Researcher: A membrane protein offers a binder mostly greasy surface, with few polar groups to fix its position. How do side chains find a specific fit there? Our target is a DoxX family membrane protein.

Target sequence: MPRSRLLLAGFFLSAGIAHLTFLKKFFESIVPGWVPGGPAKVNTAAGVAEFAGGALVLVPGAERYARPYLIALLLGVFPANIQMAVAPDTMPGARGVPRALLWARLPLQVLPILWVRSALRSDDA

Starting minibinder: SDLLFYAQTLLFPAHVLTQMKIVKEMEEKIEEVEEEGEDDEEEKEKIEDEAYFLIFLAQFLFMVTFFYLAAQQ

The predicted pose of the binder on its target:
Amino acid sequence: MPRSRLLLAGFFLSAGIAHLTFLKKFFESIVPGWVPGGPAKVNTAAGVAEFAGGALVLVPGAERYARPYLIALLLGVFPANIQMAVAPDTMPGARGVPRALLWARLPLQVLPILWVRSALRSDDA
Amino acid sequence: SDLLFYAQTLLFPAHVLTQMKIVKEMEEKIEEVEEEGEDDEEEKEKIEDEAYFLIFLAQFLFMVTFFYLAAQQ
């Protein structure tokens, strides 16, 4: 198991656990109001999906499924991150955050996407 | 190197403990406001806003540090 895959799995497993445990209230506070299901269900689904994605990385031979799954997850949360930057007062979790930090977070999200693409390639000999 | 891998691995528990501490301190401050009687929603909101800012900052710093270490490997 490559070290980059172990770290990637740890990243998504821990993010999933945080959604479901000590950061549950925080993550619920940044669910956009237009998302169907409400904050509790959406956050739980996100946490389960992230934990499952991290676990999938640990399955040998599953790279071709884990890679698009995790990229889709990261892209799926991006609209919420955009709303935090452009309309932070609409979200309890973002309204007290300096605007510079909210905007800086958007390009930072590219890094995990690139990491997923690179760590889960199946083609290196 | 092995050292960089171990440093990245240890960032996870450090990050978790930092965020747990921020949440715990937020809850203690809110409890203090409630113990003073007459509930003050504005003060509790300010406490929550401060804590959530610190959570965002911690997550931002974690990402920068984590990916810096990844780039060194």

Modeller: The binder lays two helices against the target's aromatic and aliphatic side chains, while its acidic residues meet target R3 and R95. All structures and outcomes here come from computation, with nothing measured.

Researcher: The first mutant has Q8L and F56Y. Binder Q8 touches target L7, and F56 sits among target F26, I30, M84, V97, L102 and R105. What happens?

Modeller: Predicted affinity increases, making this the best design so far. L8 stays on target L7, while Y56 trades target F26 and I30 for L101. Leucine plausibly suits its oily neighbour, and tyrosine keeps a ring at a partly polar site, but either change could be responsible.

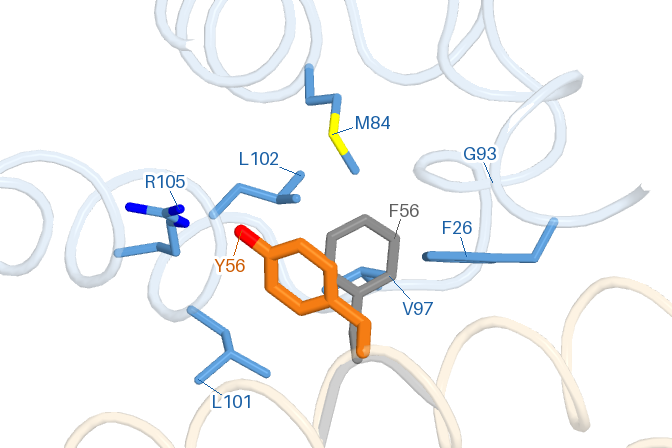
F56Y near target M84, V97, L102 and R105, with the old side chain gray, the new one orange and target residues blue. Here and below, any dashes link polar atoms that lie close in one sampled model; the discussion ignores those that don't recur across predictions.

Researcher: What about V16A, Y52M and F53Y? V16 rests on target F22, Y52 on target F26, P92 and G93, and F53 on target V97 and P98.

Modeller: The modelled interface deteriorates, so none is kept. A16 hardly reaches target F22, M52 loses target P92, and Y53 adds target L101. Reduced coverage at 16 and 52 may outweigh that addition.

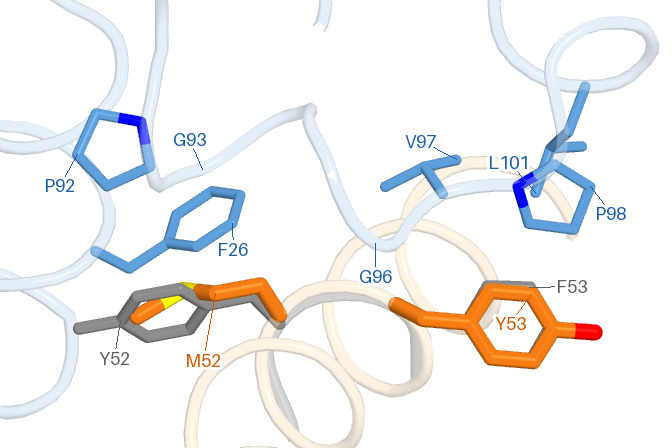
Y52M and F53Y beside target F26, P92, V97 and P98.

Researcher: Next are I55M, at a residue lying against target L23 and F26, and A71S, at one touching target W115.

Modeller: This mutant is far inferior by the score and is dropped. M55 keeps the same partners, but S71 leaves target W115, and nearby binder A70 and Q73 lose contacts with the target's N-terminal region. A polar serine may loosen that end, or flexible methionine may fit less snugly.

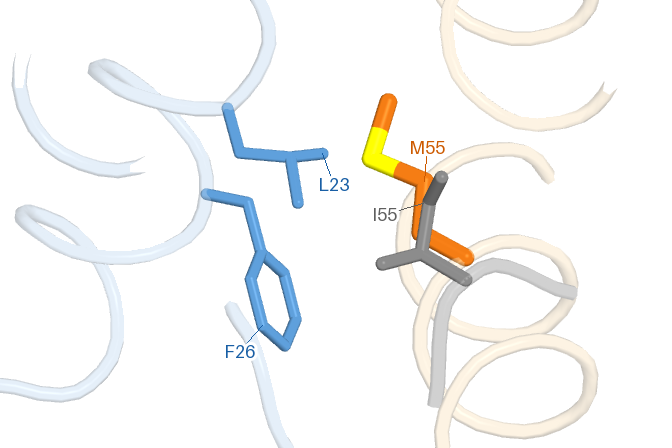
I55M against target L23 and F26.

Researcher: How do E45D and F67Y fare? E45 contacts target R95, and F67 meets target F11, L111, P112 and W115.

Modeller: Predicted affinity is essentially unchanged, and the best design so far stands. D45 forms a salt bridge with target R95, and Y67 retains the same neighbours. Keeping the charge and the ring probably preserves what matters.

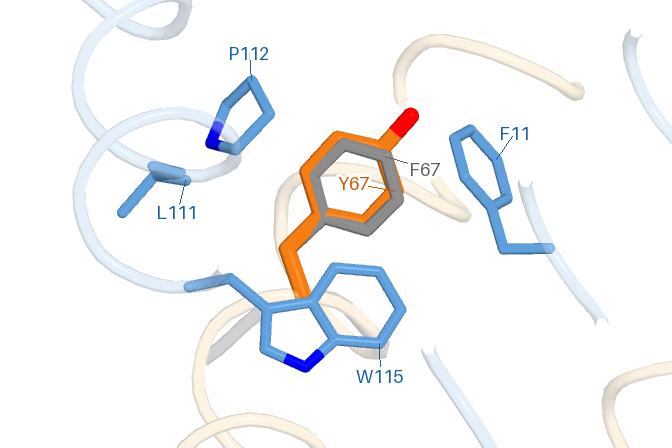
F67Y among target F11, L111, P112 and W115.

Researcher: On the first helix, F5 covers target R3 and L7, and V16 meets target F22. What do F5M and V16T do?

Modeller: They give a poorer predicted binder, which is set aside. M5 holds both contacts, but T16 only grazes target F22. As with alanine, position 16 seems to lose useful nonpolar contact, though losing the ring at 5 may also matter.

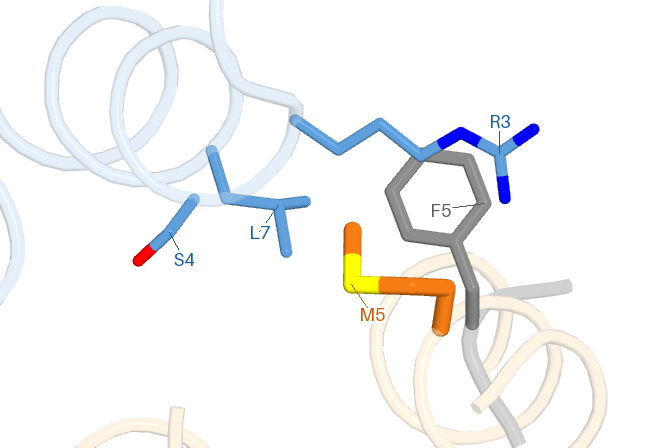
F5M beside target R3 and L7.

Researcher: Now take Y56W, F67L and A71F. Y56 contacts target M84, V97, L101, L102 and R105; F67 spans target F11, L111, P112 and W115; A71 touches that tryptophan too.

Modeller: The mutant is predicted to bind more weakly and goes no further. W56 exchanges target M84 for F26, L67 loses target F11, and F71 adds target L111 and L114. Extra surface at 71 apparently cannot offset an altered fit elsewhere.

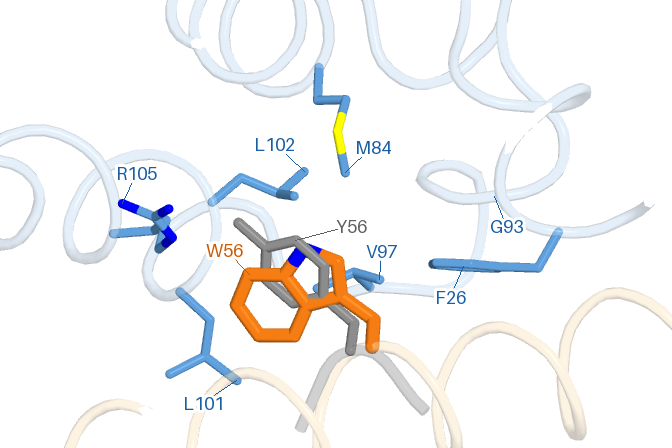
Y56W among target F26, M84, V97, L102 and R105.

Researcher: And F12I, M63Q and Q73D? F12 lies on target G10, F11 and S14, M63 on target R105 and L108, and Q73 on target R3, S4 and L7.

Modeller: Predicted affinity decreases, and these are not adopted. I12 touches only target G10. Q63 stays on target L108 and hydrogen-bonds to R105, while D73 has no lasting contact. The new bond may not repay a polar amide beside leucine and a detached tail, but the causes are entangled.

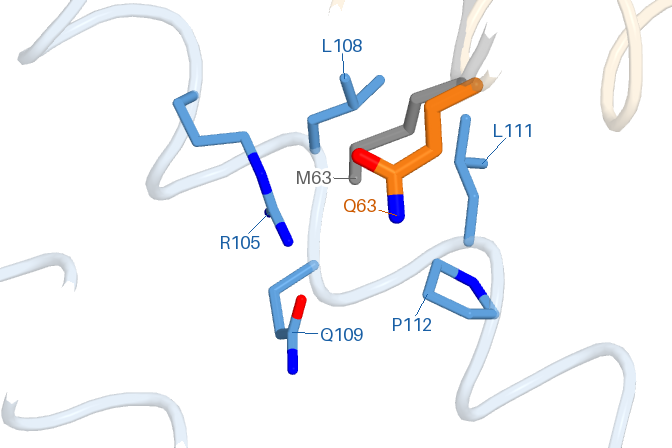
M63Q near target R105 and L108.

Researcher: Consider A58S and A70L. A58 has no consistent partner, whereas A70 touches target L7 and W115 and makes a backbone hydrogen bond to target S4.

Modeller: The modelled interface improves, and this becomes the best design so far. S58 remains out of contact, and L70 keeps only target W115. Elsewhere, binder Q19, L57 and M63 gain target F22, L101 and P112 respectively, while some other contacts lapse. Leucine may cover the tryptophan better, although the contacts do not clearly explain the gain.

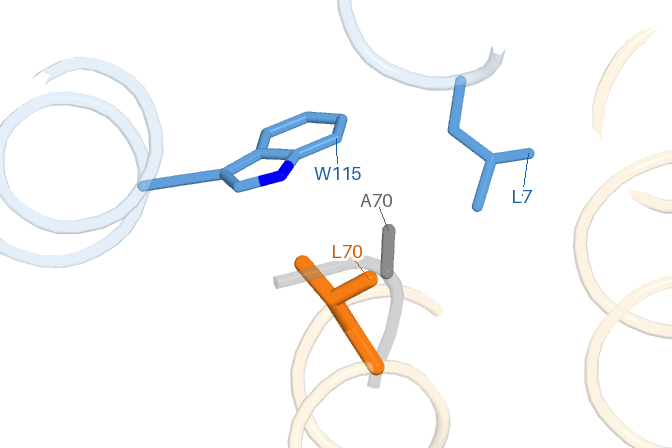
A70L near target L7 and W115.

Researcher: From there, what about L8R and I55L? L8 rests on target L7, and I55 on target L23 and F26.

Modeller: Predicted affinity falls steeply, so both are discarded. R8 scarcely meets target L7, and binder F5 loses it too. L55 keeps its partners. A charge beside an oily patch is a plausible cause, but both replacements of I55 accompany large losses, so its branched shape may matter too.

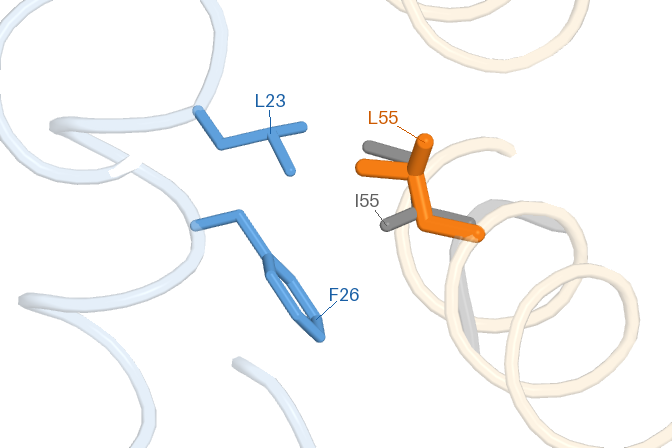
I55L against target L23 and F26.

Researcher: Another mutant has F53I and F66R. F53 contacts target V97 and P98, and F66 contacts target W115.

Modeller: It is a much poorer predicted binder and is left behind. I53 shifts to target G96 and V97. R66 touches target F11 and W115 and hydrogen-bonds to the backbone of target L7. That bond probably cannot make up for removing two rings and placing a charge among hydrophobic groups.

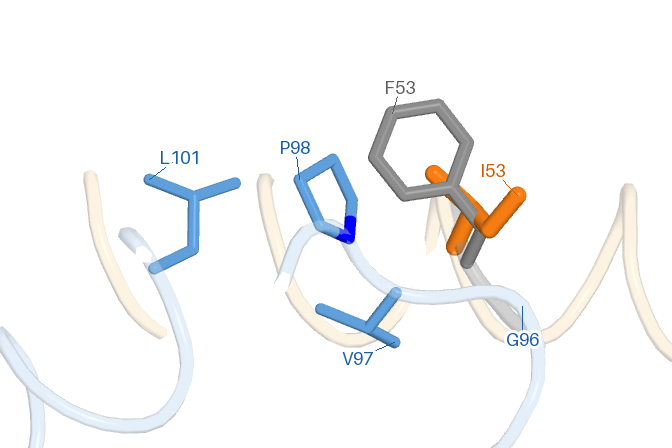
F53I beside target G96, V97 and P98.

Researcher: D2 forms a salt bridge with target R3, and Q59 just brushes target L23, F26 and F27. What follows from D2E and Q59V?

Modeller: The pair is inferior by the score and is not retained. E2 preserves the bridge, while V59 has no stable target contact. Glutamine's reach may be useful, though such faint contacts explain little.

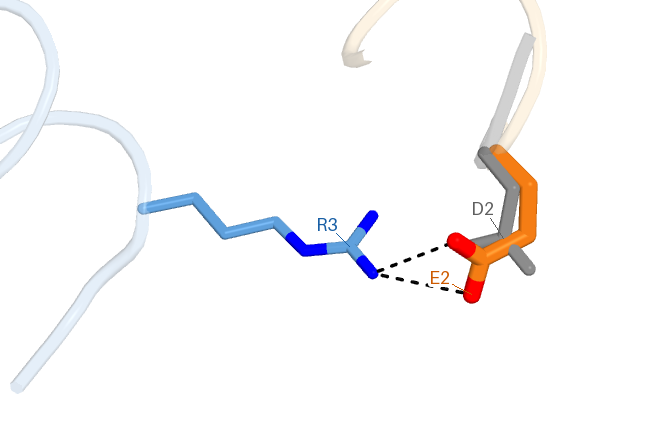
D2E beside target R3.

Researcher: What of D49W and Y52S? D49 makes a salt bridge with target R95, and Y52 covers target F26, P92 and G93.

Modeller: The modelled interface deteriorates sharply, so neither stays. W49 lies against target R95 and G96 without the charge pairing, and binder E45 also loses that arginine. S52 gives up target P92. Both the missing acid and the missing ring are likely costs.

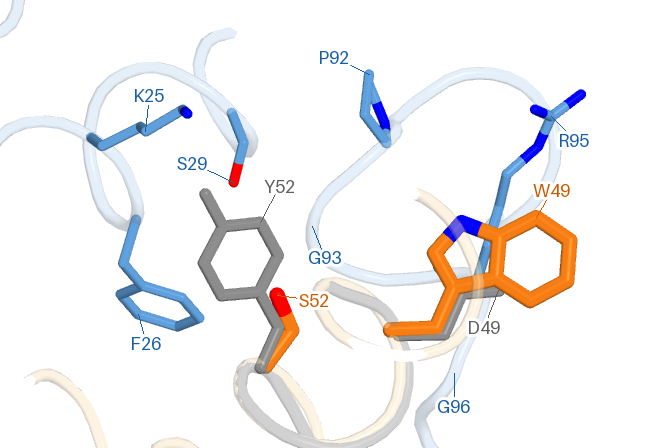
Y52S and D49W near target F26, P92, G93 and R95.

Researcher: Y56W comes with L70R this time. Y56 is in its site between target M84, V97, L101, L102 and R105, and L70 is on target W115.

Modeller: Weaker binding is predicted, and the mutant is passed over. W56 again swaps target M84 for F26. R70 stays on target W115 and hydrogen-bonds to S118. The repeated shift suggests tryptophan fits position 56 less well, though it never appears alone.

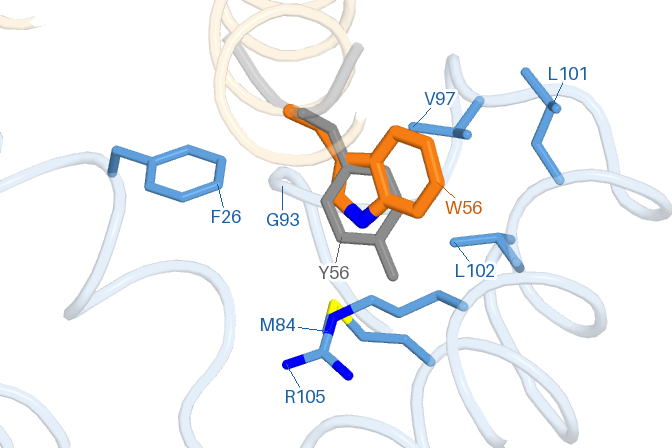
Y56W near target F26, M84, L101 and R105.

Researcher: Then F5D, Y56I and F60D? F5 lies on target R3 and L7, Y56 occupies that same site, and F60 spans target L101, A104, R105 and L108.

Modeller: This one is predicted to bind far more weakly and is rejected. D5 and D60 form salt bridges with target R3 and R105 respectively, but D5 loses target L7 and D60 loses target L101 and A104. I56 gains target F26 but leaves L101 and L102. Charge pairs appear to be poor substitutes for broad aromatic packing here.

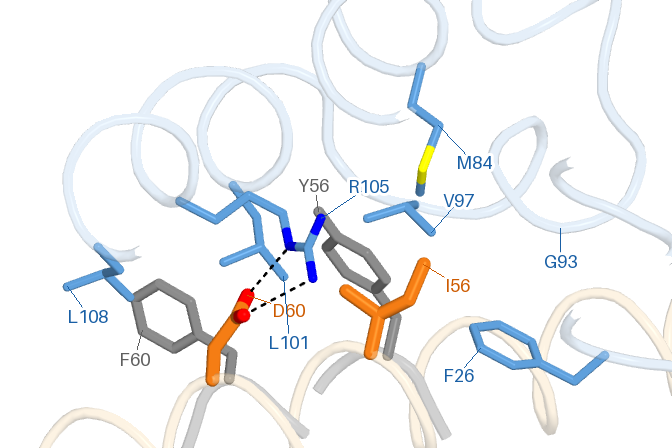
Y56I and F60D among target M84, L101, R105 and L108.

Researcher: F62 touches target F11, and F66 touches target W115. How does F62Y with F66Q compare?

Modeller: It is markedly inferior by the score, so both phenylalanines remain. The new residues keep those partners, and binder M63 loses target P112. The contacts say little, but polar groups may be costly to bury against these rings, consistent with the F66R mutant.

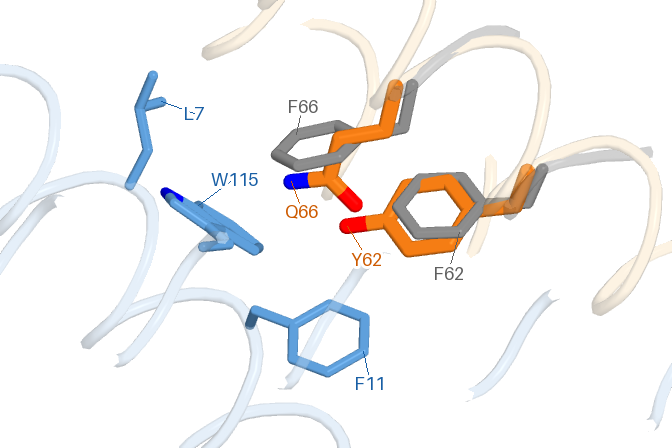
F66Q and F62Y near target F11 and W115.

Researcher: What about E45D, Q59S and L70I? E45 meets target R95, Q59 skims target L23, F26 and F27, and L70 meets target W115.

Modeller: Predicted affinity decreases, and nothing carries forward. D45 forms its salt bridge with target R95, S59 is out of contact, and I70 stays on target W115. Since E45D was tolerated earlier, suspicion falls on the shorter residue at 59 or the different branching at 70.

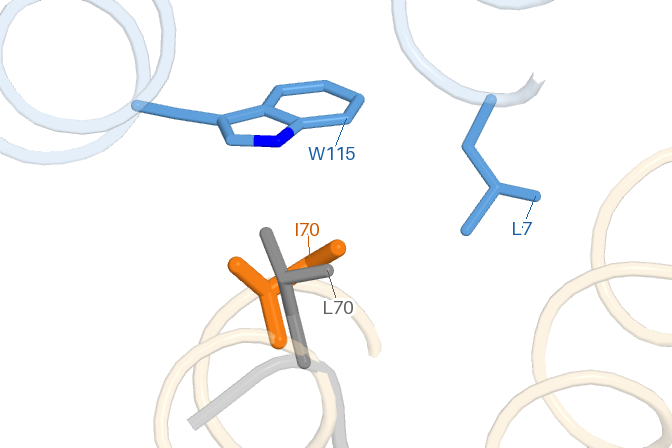
L70I near target L7 and W115.

Researcher: Take Y52I and F60I. Y52 sits on target F26, P92 and G93, and F60 on target L101, A104, R105 and L108.

Modeller: The result is a far poorer predicted binder, also dropped. I52 loses target P92, and I60 loses target A104 and L108. Isoleucine is hydrophobic, so the likely shortfall is the reach and flat face of a ring.

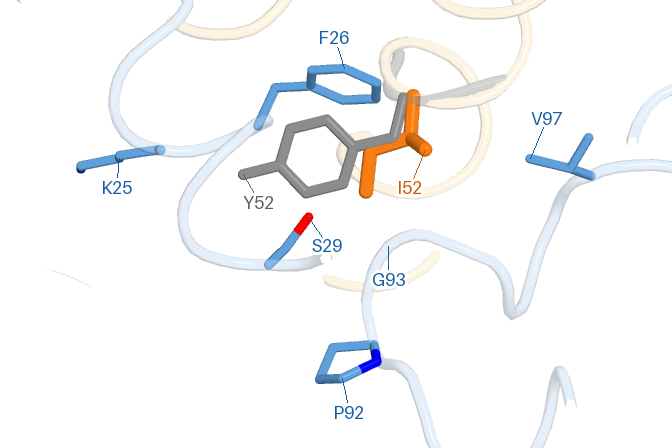
Y52I near target F26, P92 and G93.

Researcher: And T9V, F12I and Y52W? T9 lightly touches target L7, F12 lies on target G10 and F11, and Y52 contacts target F26, P92 and G93.

Modeller: This mutant is predicted to bind more tightly, and all three changes are kept. V9 still only grazes target L7, and I12 keeps just target G10. W52 holds target F26 and G93 and trades P92 for K25, while binder Y56 gains a hydrogen bond to target N81. F12I also appeared in a losing mutant, so the larger ring at 52 is an attractive explanation, though unproven.

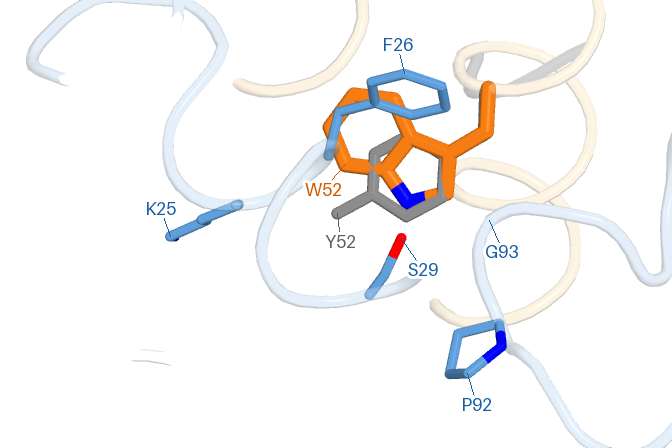
Y52W beside target K25, F26 and G93.

Researcher: Which design comes out best overall?

Modeller: That last one, which carries Q8L, T9V, F12I, Y52W, F56Y, A58S and A70L. It is far superior to the start by the score, with a confidently predicted interface.

Final sequence: SDLLFYALVLLIPAHVLTQMKIVKEMEEKIEEVEEEGEDDEEEKEKIEDEAWFLIYLSQFLFMVTFFYLLAQQ

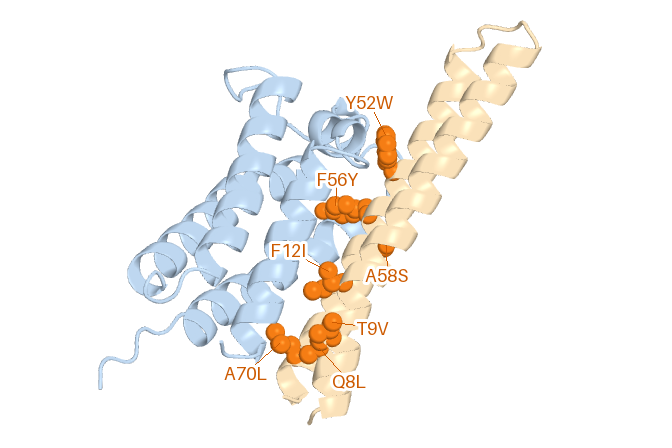
The final complex, with the target pale blue, the binder pale orange and side chains that differ from the start as orange spheres.

Researcher: So what does this target want from a binder?

Modeller: The predictions favor an aromatic face on the binder's second helix: tryptophan at 52 against target F26, tyrosine at 56 between target N81, M84 and R105, and phenylalanine at 60 over target L101 and L108. Further rings at 53, 62, 66 and 67 cover target V97, F11 and W115.

Around these, they favor binder I55 on target L23 and F26, M63 on target L108, L70 on target W115, and nonpolar residues at 5, 8 and 16 against target L7 and F22. Acids belong at binder 2, 45 and 49, facing target R3 and R95.

They disfavor shrinking the second helix's rings, enlarging 56 to tryptophan, shortening Q59, or trading hydrophobic packing for a new hydrogen bond or salt bridge. Because the changes come in groups, each single-position preference remains an inference.